# Reading a minibinder's interface with a bacterial endonuclease

Target, a bacterial endonuclease or one domain of it: MCKLTKWTVYILLCKDSSFYTGITNDLTRRLLQHENGAGAKYTRGRGPFTVIYKALYNNQGDALKEERRIKQLSKSSKIKLTNNYLADKNEKF

Starting design, a 93-residue minibinder: MKVSKAKKKLAKLLRKFAKKLSKKEQRAVRRFADAIEKNDKSVNKAMAEAQIALHAGGNYSKDSRKLIRIINLLIIHDFDEEYIEEILKEFSQ

The site on the target centred on a strand carrying T50, V51, I52 and K54, preceded by loop residues P48 and F49. Around it lay a patch formed by L13, K15 and S17, a helix bearing L27, T28 and L31, and a helical stretch bearing Y85, L86, K89 and N90, with F93 at the chain's end. The binder faced this surface mainly with helices 3 and 4 and nearby loops.

All structures and effects on binding here were computed from a model of the interface, and none was measured. Each round made one or more replacements in the working design, meaning the best design up to that point, and was judged against it.

## Round 1: Y83L

Binder Y83, in helix 5, had no lasting contact with the target. With leucine in its place, the design came out behind in the prediction and was set aside.

L83 also stayed clear of the target, while the backbone of binder K45 gained a hydrogen bond to target N90. These contacts did not explain the setback.

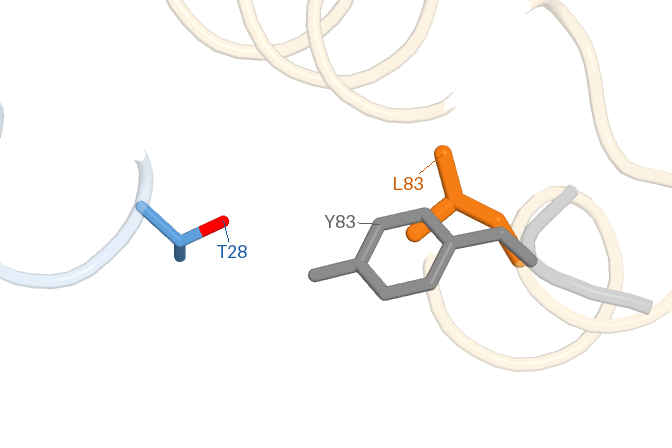
Y83L near target T28, with the old side chain in gray, the new one in orange and the target in blue. Dashes in these pictures mark polar contacts in a single prediction; a bond that most other predictions lack is treated as absent in the text.

## Round 2: D40F/I68L/Y83T

Binder I68, in helix 4, only grazed target P48, F49 and T50. Loop residue D40 and helix 5 residue Y83 had no consistent partner on the target. The combination came out far behind in the prediction and was dropped.

The binder could no longer be placed reliably. Since the original residues touched so little, the replacements may have disturbed the binder's own fold, though none could be singled out.

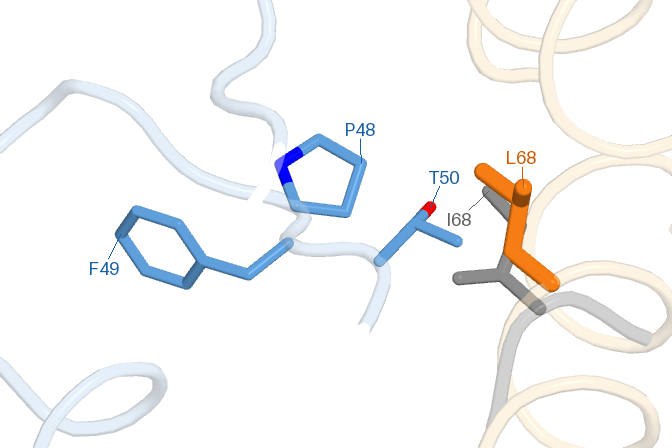
I68L beside target P48, F49 and T50.

## Round 3: H77T

Threonine replaced binder H77, a helix 4 residue that hydrogen-bonded to target T28. The prediction put this variant far behind, so histidine stayed.

T77 made no persistent contact, and a new backbone hydrogen bond from binder K45 to target N90 did not compensate. Threonine can form hydrogen bonds, but it was probably too short to reach T28. Its branching close to the backbone also tends to suit helices poorly.

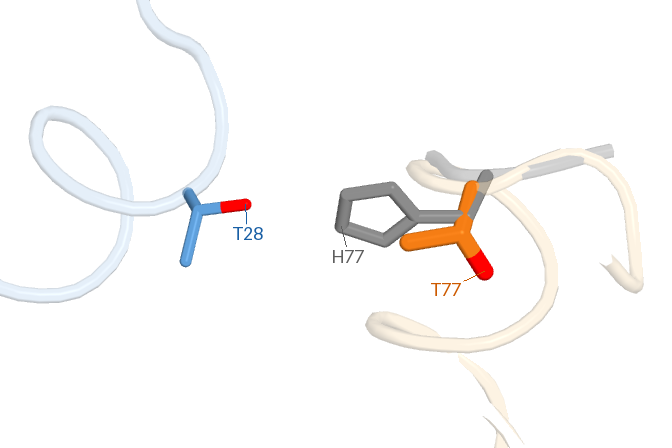
H77T with target T28.

## Round 4: N72S

Binder N72, in helix 4, lay against target L31, T50 and V51 and hydrogen-bonded to the backbone of F49 and V51. Shortening it to serine left the design far behind in the prediction, and asparagine was retained.

No dependable arrangement of the complex emerged. An asparagine amide can donate and accept hydrogen bonds at once, which suits exposed backbone at a strand's edge. Serine's small hydroxyl probably could not span the same groups.

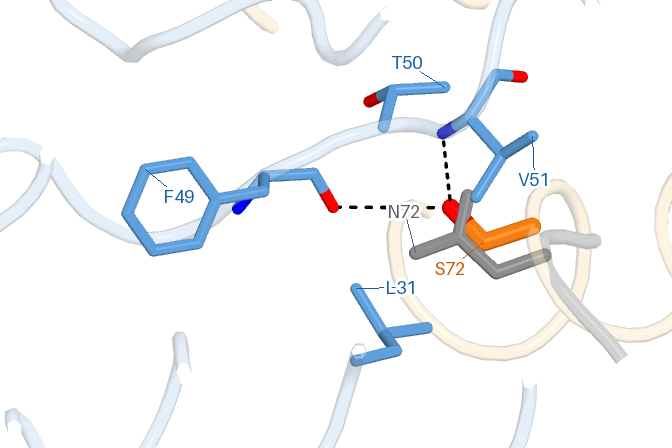
N72S among target L31, F49, T50 and V51.

## Round 5: N44H

In helix 3, binder N44 rested against target K89 and N90 and hydrogen-bonded to the K89 backbone. Histidine here came out about level in the prediction and was not adopted.

H44 still touched K89 and N90, reached target F93, and hydrogen-bonded to N90 instead of K89. The new interactions seem to have been worth roughly as much as the old ones.

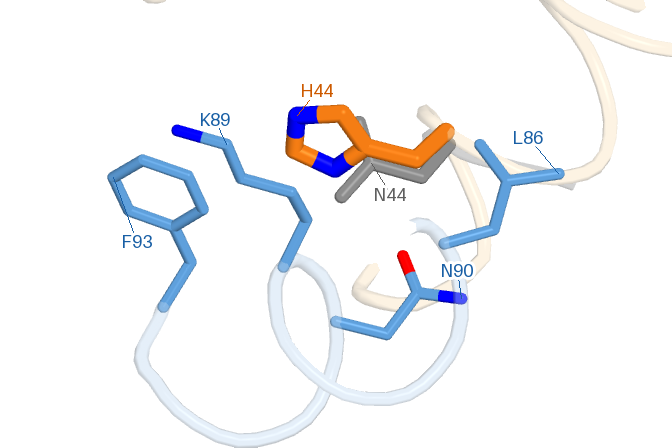
N44H facing target L86, K89, N90 and F93.

## Round 6: V43A/N44S/I76E

In binder helix 3, V43 brushed target N90 and F93, and N44 engaged K89 and N90. In helix 4, I76 leaned on target L27. Replaced together, they gave a design that fell far behind in the prediction and was discarded.

Its position on the target was uncertain. Putting a charged glutamate against a leucine could have been costly, but so could trimming the helix 3 side chains, and this round did not separate the effects.

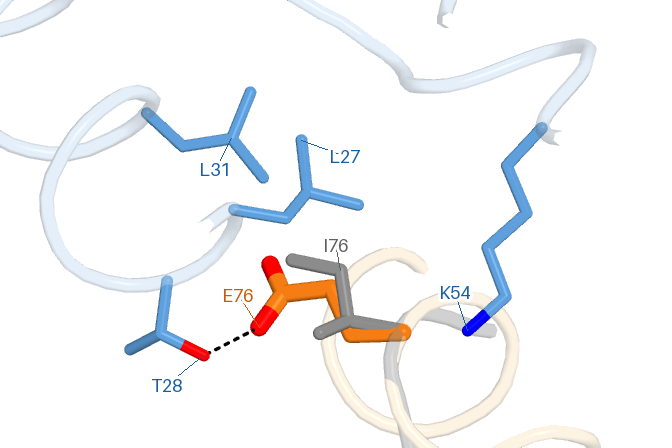
I76E near target L27, T28, L31 and K54.

## Round 7: N72Q

Glutamine lengthened binder N72, the amide bonded to the backbone of target F49 and V51, by one methylene group. The variant came out far behind in the prediction, leaving the working design unchanged.

As with serine, the model found no convincing placement. Keeping the amide was therefore not enough. Taken together, the two replacements suggested that this position needed asparagine's reach as well as its chemistry.

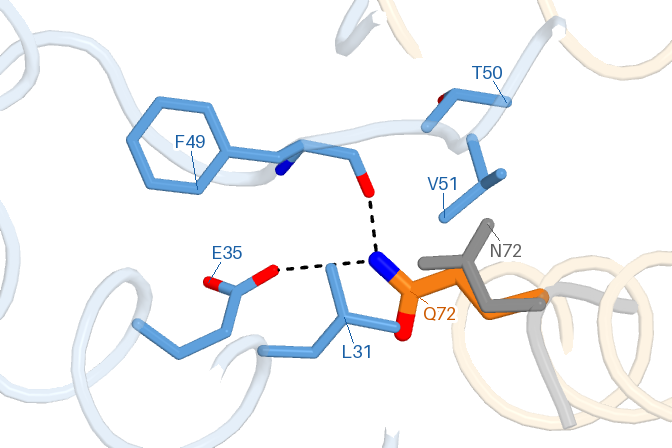
N72Q with target L31, E35, F49, T50 and V51.

## Round 8: A48I/H55V/I76W

Binder A48, in helix 3, sat against target L86. Further along, H55 touched target L13, K15 and S17 and hydrogen-bonded to S17, while helix 4's I76 met target L27. In the prediction, the triple replacement landed far behind, and it was not kept.

The modelled complex was too uncertain for its contacts to be read. Crowding from the larger residues at 48 and 76 was one plausible cause, and valine's lack of a hydrogen-bonding side chain was another.

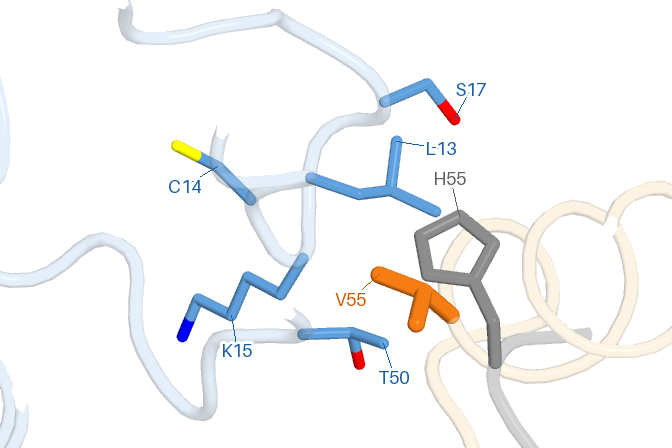
H55V beside target L13, C14, K15, S17 and T50.

## Round 9: K7R/N44Y/Q51H

Binder K7, in helix 1, had no regular target contact. In helix 3, N44 met target K89 and N90, and Q51 lay on target T50 while hydrogen-bonding to the V51 backbone. This set came out behind in the prediction and was not carried forward.

R7 reached target F93, and Y44 touched K89 and F93 while bonding through its backbone to N90. H51 stayed on T50 but lost the bond to V51. Binder H55 also changed partners, engaging target T50 and giving up L13, K15 and its bond to S17. Those losses may have mattered, but the result could not be assigned to any single replacement.

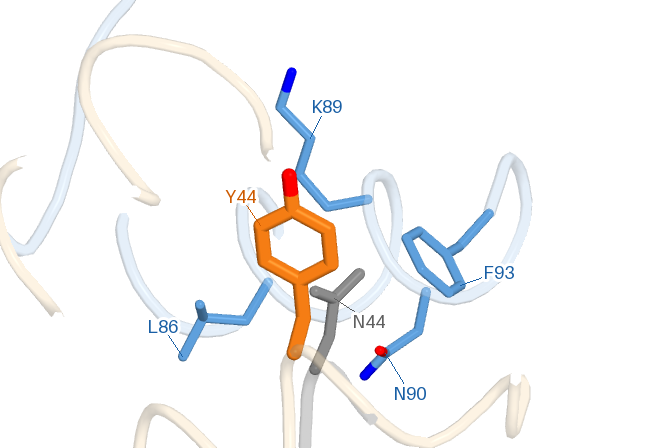
N44Y with target L86, K89, N90 and F93.

## Round 10: V43I

Binder V43, in glancing contact with target N90 and F93, became the slightly larger isoleucine. The prediction was essentially unchanged, and valine remained.

I43 held no steady contact with the target. In this setting the position probably lay too far toward the rim for an extra carbon to matter.

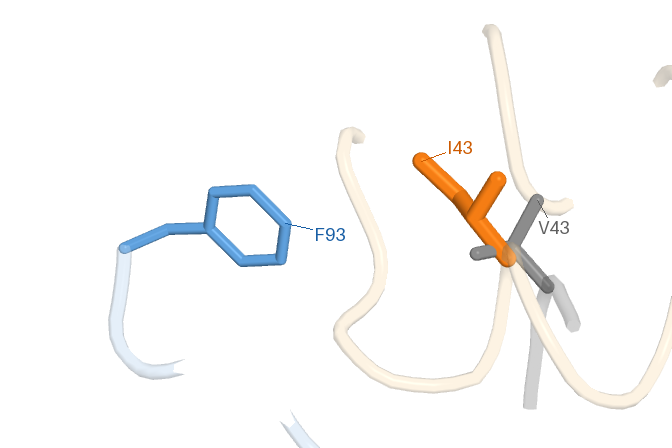
V43I near target F93.

## Round 11: Q51R

Arginine took the place of binder Q51, which touched target T50 and hydrogen-bonded to the V51 backbone. The design came out behind in the prediction, so glutamine was kept.

R51 still lay against T50, but the backbone bond was absent in this model. A long, charged side chain may have fitted the strand's edge less comfortably than a neutral amide.

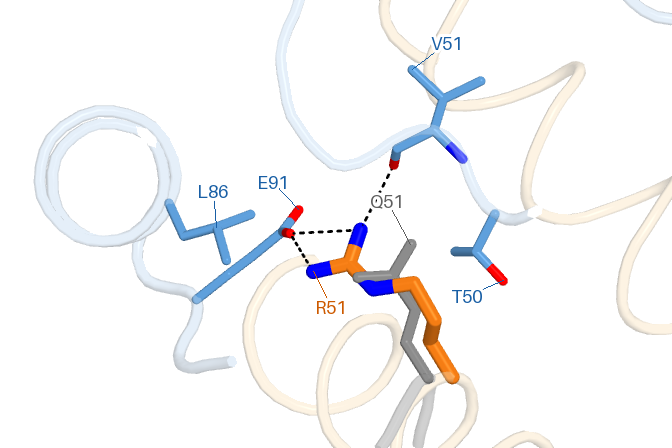
Q51R with target T50, V51, L86 and E91.

## Round 12: N39F/I76Y/F79I

Binder loop residue N39 had no settled contact with the target, I76 touched target L27, and loop residue F79 rested on target F93. The prediction placed the combined replacements far behind, and all were dropped.

No trustworthy pose was obtained. Glutamate, tryptophan and tyrosine at binder position 76 had now each accompanied this result, hinting that target L27 preferred a compact aliphatic partner. Each came with other replacements, however, so the inference remained tentative.

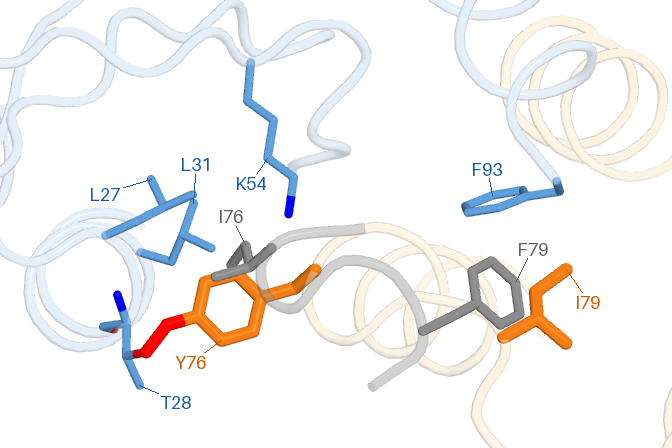
I76Y/F79I with target L27, T28, L31, K54 and F93.

## Round 13: K41S/S42L/H55Y

In the loop before binder helix 3, K41 bonded through its backbone to target N90, which S42 only skimmed. Binder H55 occupied the target's L13, K15 and S17 patch. The variant finished behind in the prediction and was set aside.

S41 and L42 made only faint contact with N90. Y55 preserved the packing and the bond to S17, and also bonded to that residue's backbone. The looser loop contact or tyrosine's bulk may have outweighed this addition.

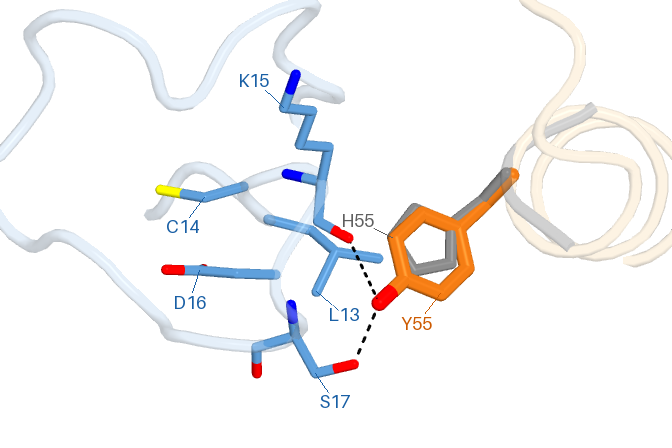
H55Y beside target L13, C14, K15, D16 and S17.

## Round 14: I75M

Binder I75, in helix 4, nestled against target V51, K54 and Y85. Methionine came out neither clearly ahead nor behind in the prediction, and the working design kept isoleucine.

M75 retained V51 and Y85 and exchanged K54 for target I52, while the backbone of binder K45 bonded to target N90. This largely nonpolar patch apparently tolerated another hydrophobic side chain of similar size.

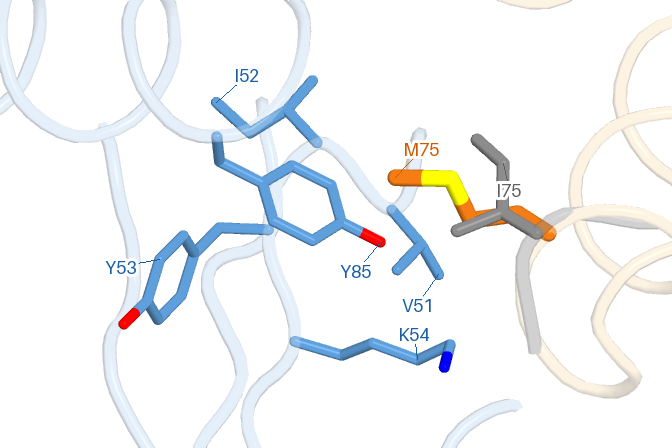
I75M against target V51, I52, Y53, K54 and Y85.

## Round 15: N44T

Threonine replaced binder N44, the neighbour of target K89 and N90. The two designs were roughly tied in the prediction, so the replacement was not taken up.

T44 touched K89 and N90 and hydrogen-bonded to N90 and the target's L86 backbone. Elsewhere, binder I36 reached target F93, binder F79 met target K89, and the backbone of binder I76 bonded to target K54. The richer network brought no clear gain, perhaps because exposed polar groups can bond about as well with water.

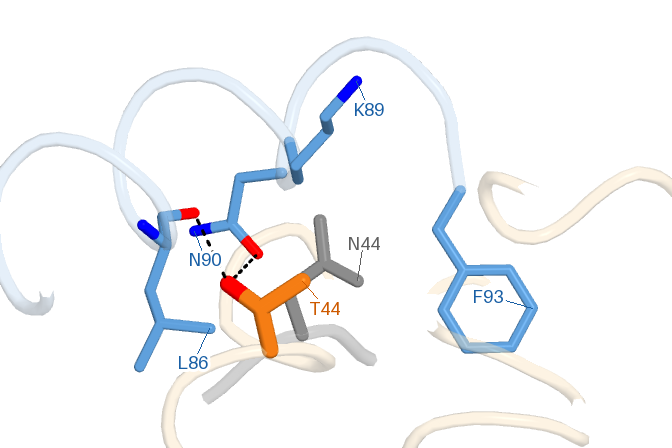
N44T facing target L86, K89, N90 and F93.

## Round 16: V3A/Q51R/I52A

Neither binder V3, in the opening loop, nor binder I52, in helix 3, had a stable target contact. Q51 engaged target T50 and the V51 backbone. Together the replacements came out behind in the prediction and were discarded.

Both alanines stayed off the target. This time R51 kept the bond to V51 and touched target T50 and I52, and binder I76 gained contact with target V51. Designs with arginine had thus trailed both with and without the backbone bond, so its loss could not be the whole explanation. Arginine's size or charge may have contributed, as may the alanines.

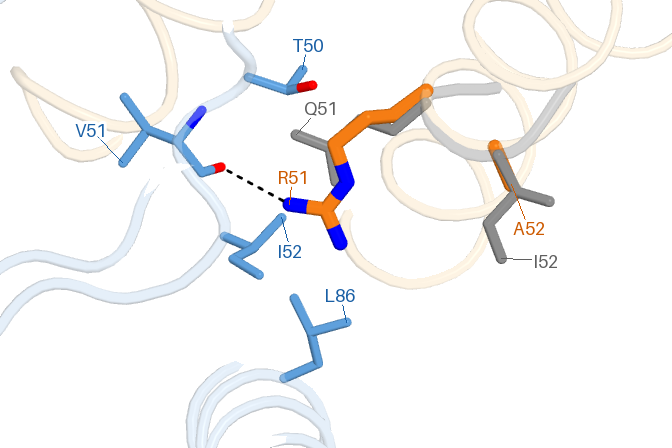
Binder Q51R/I52A with target T50, V51, I52 and L86.

## Round 17: Y60R

Binder Y60, in the loop between helices 3 and 4, lay across target K15 and P48. Arginine put the design behind in the prediction, and tyrosine stayed.

R60 found no lasting partner. Binder N59 picked up target P48, while binder H55 lost its packing against S17. A flat ring probably suited proline and the hydrocarbon stem of lysine, whereas arginine brought a positive charge toward the positive K15.

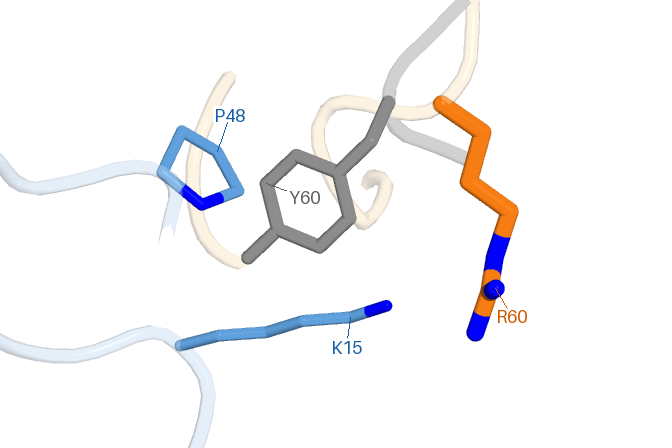
Y60R near target K15 and P48.

## Round 18: N44Y

Tyrosine alone replaced binder N44, which touched target K89 and N90 and bonded to the K89 backbone. This variant came out far ahead in the prediction and became the working design.

Y44 spread over target L86, K89, N90 and F93, with a backbone hydrogen bond to N90, while binder N72 lost its packing on target T50. The large ring probably covered this surface, particularly L86, better than asparagine, histidine or threonine had. In round 9 the same tyrosine had not packed against L86, and that setback now appeared to stem from K7R, Q51H or their interplay with it.

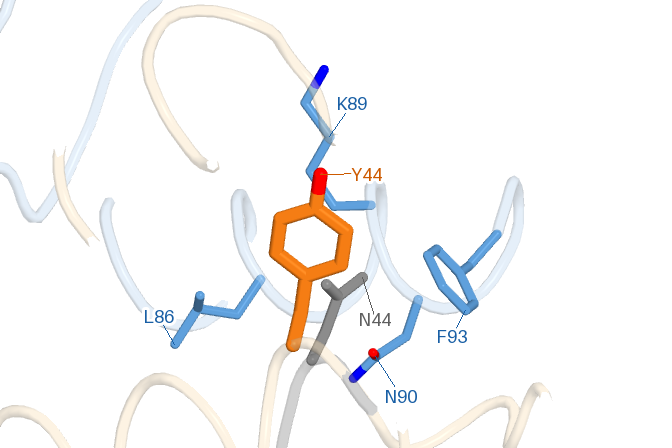
N44Y against target L86, K89, N90 and F93.

## Round 19: S42E/V43I/I75L

With Y44 in place, binder S42 grazed target N90, V43 rested on target F93, and I75 touched target V51 and K54. The three replacements came out ahead in the prediction and joined N44Y in the working design.

E42 remained marginal at N90, and I43 stayed on F93. L75 kept V51 and K54 and added target I52 and Y85, while binder F79 lost contact with F93. Leucine's broader packing was a plausible source of the gain, but it was never tested alone. V43I had been neutral in round 10 and might have behaved differently beside tyrosine.

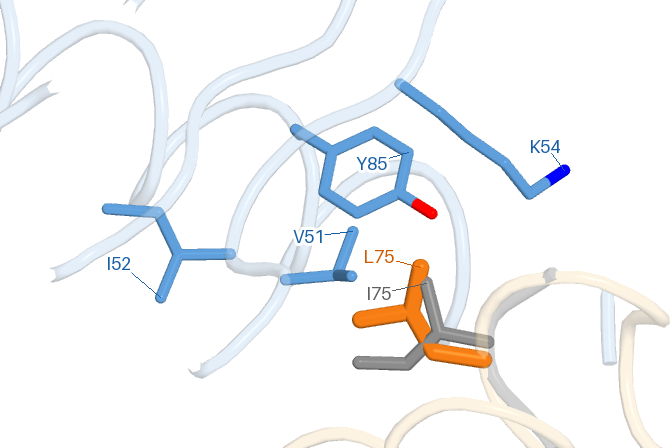
I75L against target V51, I52, K54 and Y85.

## The resulting design

The best design overall carried S42E/V43I/N44Y/I75L. It came out far ahead of the starting design in the prediction, with a confidently modelled interface.

Final sequence: MKVSKAKKKLAKLLRKFAKKLSKKEQRAVRRFADAIEKNDKEIYKAMAEAQIALHAGGNYSKDSRKLIRIINLLLIHDFDEEYIEEILKEFSQ

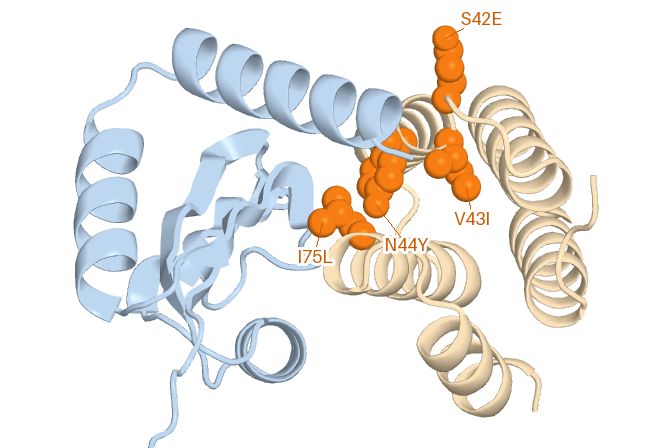
The whole final complex, with the target in pale blue, the binder in pale orange and the side chains of S42E/V43I/N44Y/I75L as orange spheres.

## What this target wants from a binder

The predictions favored closely fitted polar side chains along the target's strand and the neighbouring helix. The clearest cases were binder N72, bonded to the backbone of target F49 and V51, and binder H77, bonded to target T28. Glutamine was preferred at binder position 51, against target T50 and V51.

Around these, the predictions favored aromatic and hydrophobic cover. Tyrosine at binder position 44, over target L86, K89 and N90, gave the only gain traced to a single replacement, and binder Y60 suited target K15 and P48. Position 75 accepted medium-sized hydrophobic residues, with leucine in the best design. That design also set binder I43 on target F93, A48 on L86, H55 on the S17 patch and I76 on L27, and binder D78 formed salt bridges with target K54 and K89. The individual value of these contacts was not established.

The predictions disfavored shortening or lengthening binder N72, threonine at 77, and arginine at 51 or 60. With less certainty, they also disfavored charged or bulky aromatic residues at 76. Added hydrogen bonds did not guarantee better predicted binding, and even a position off the interface, such as binder Y83, could be costly to change.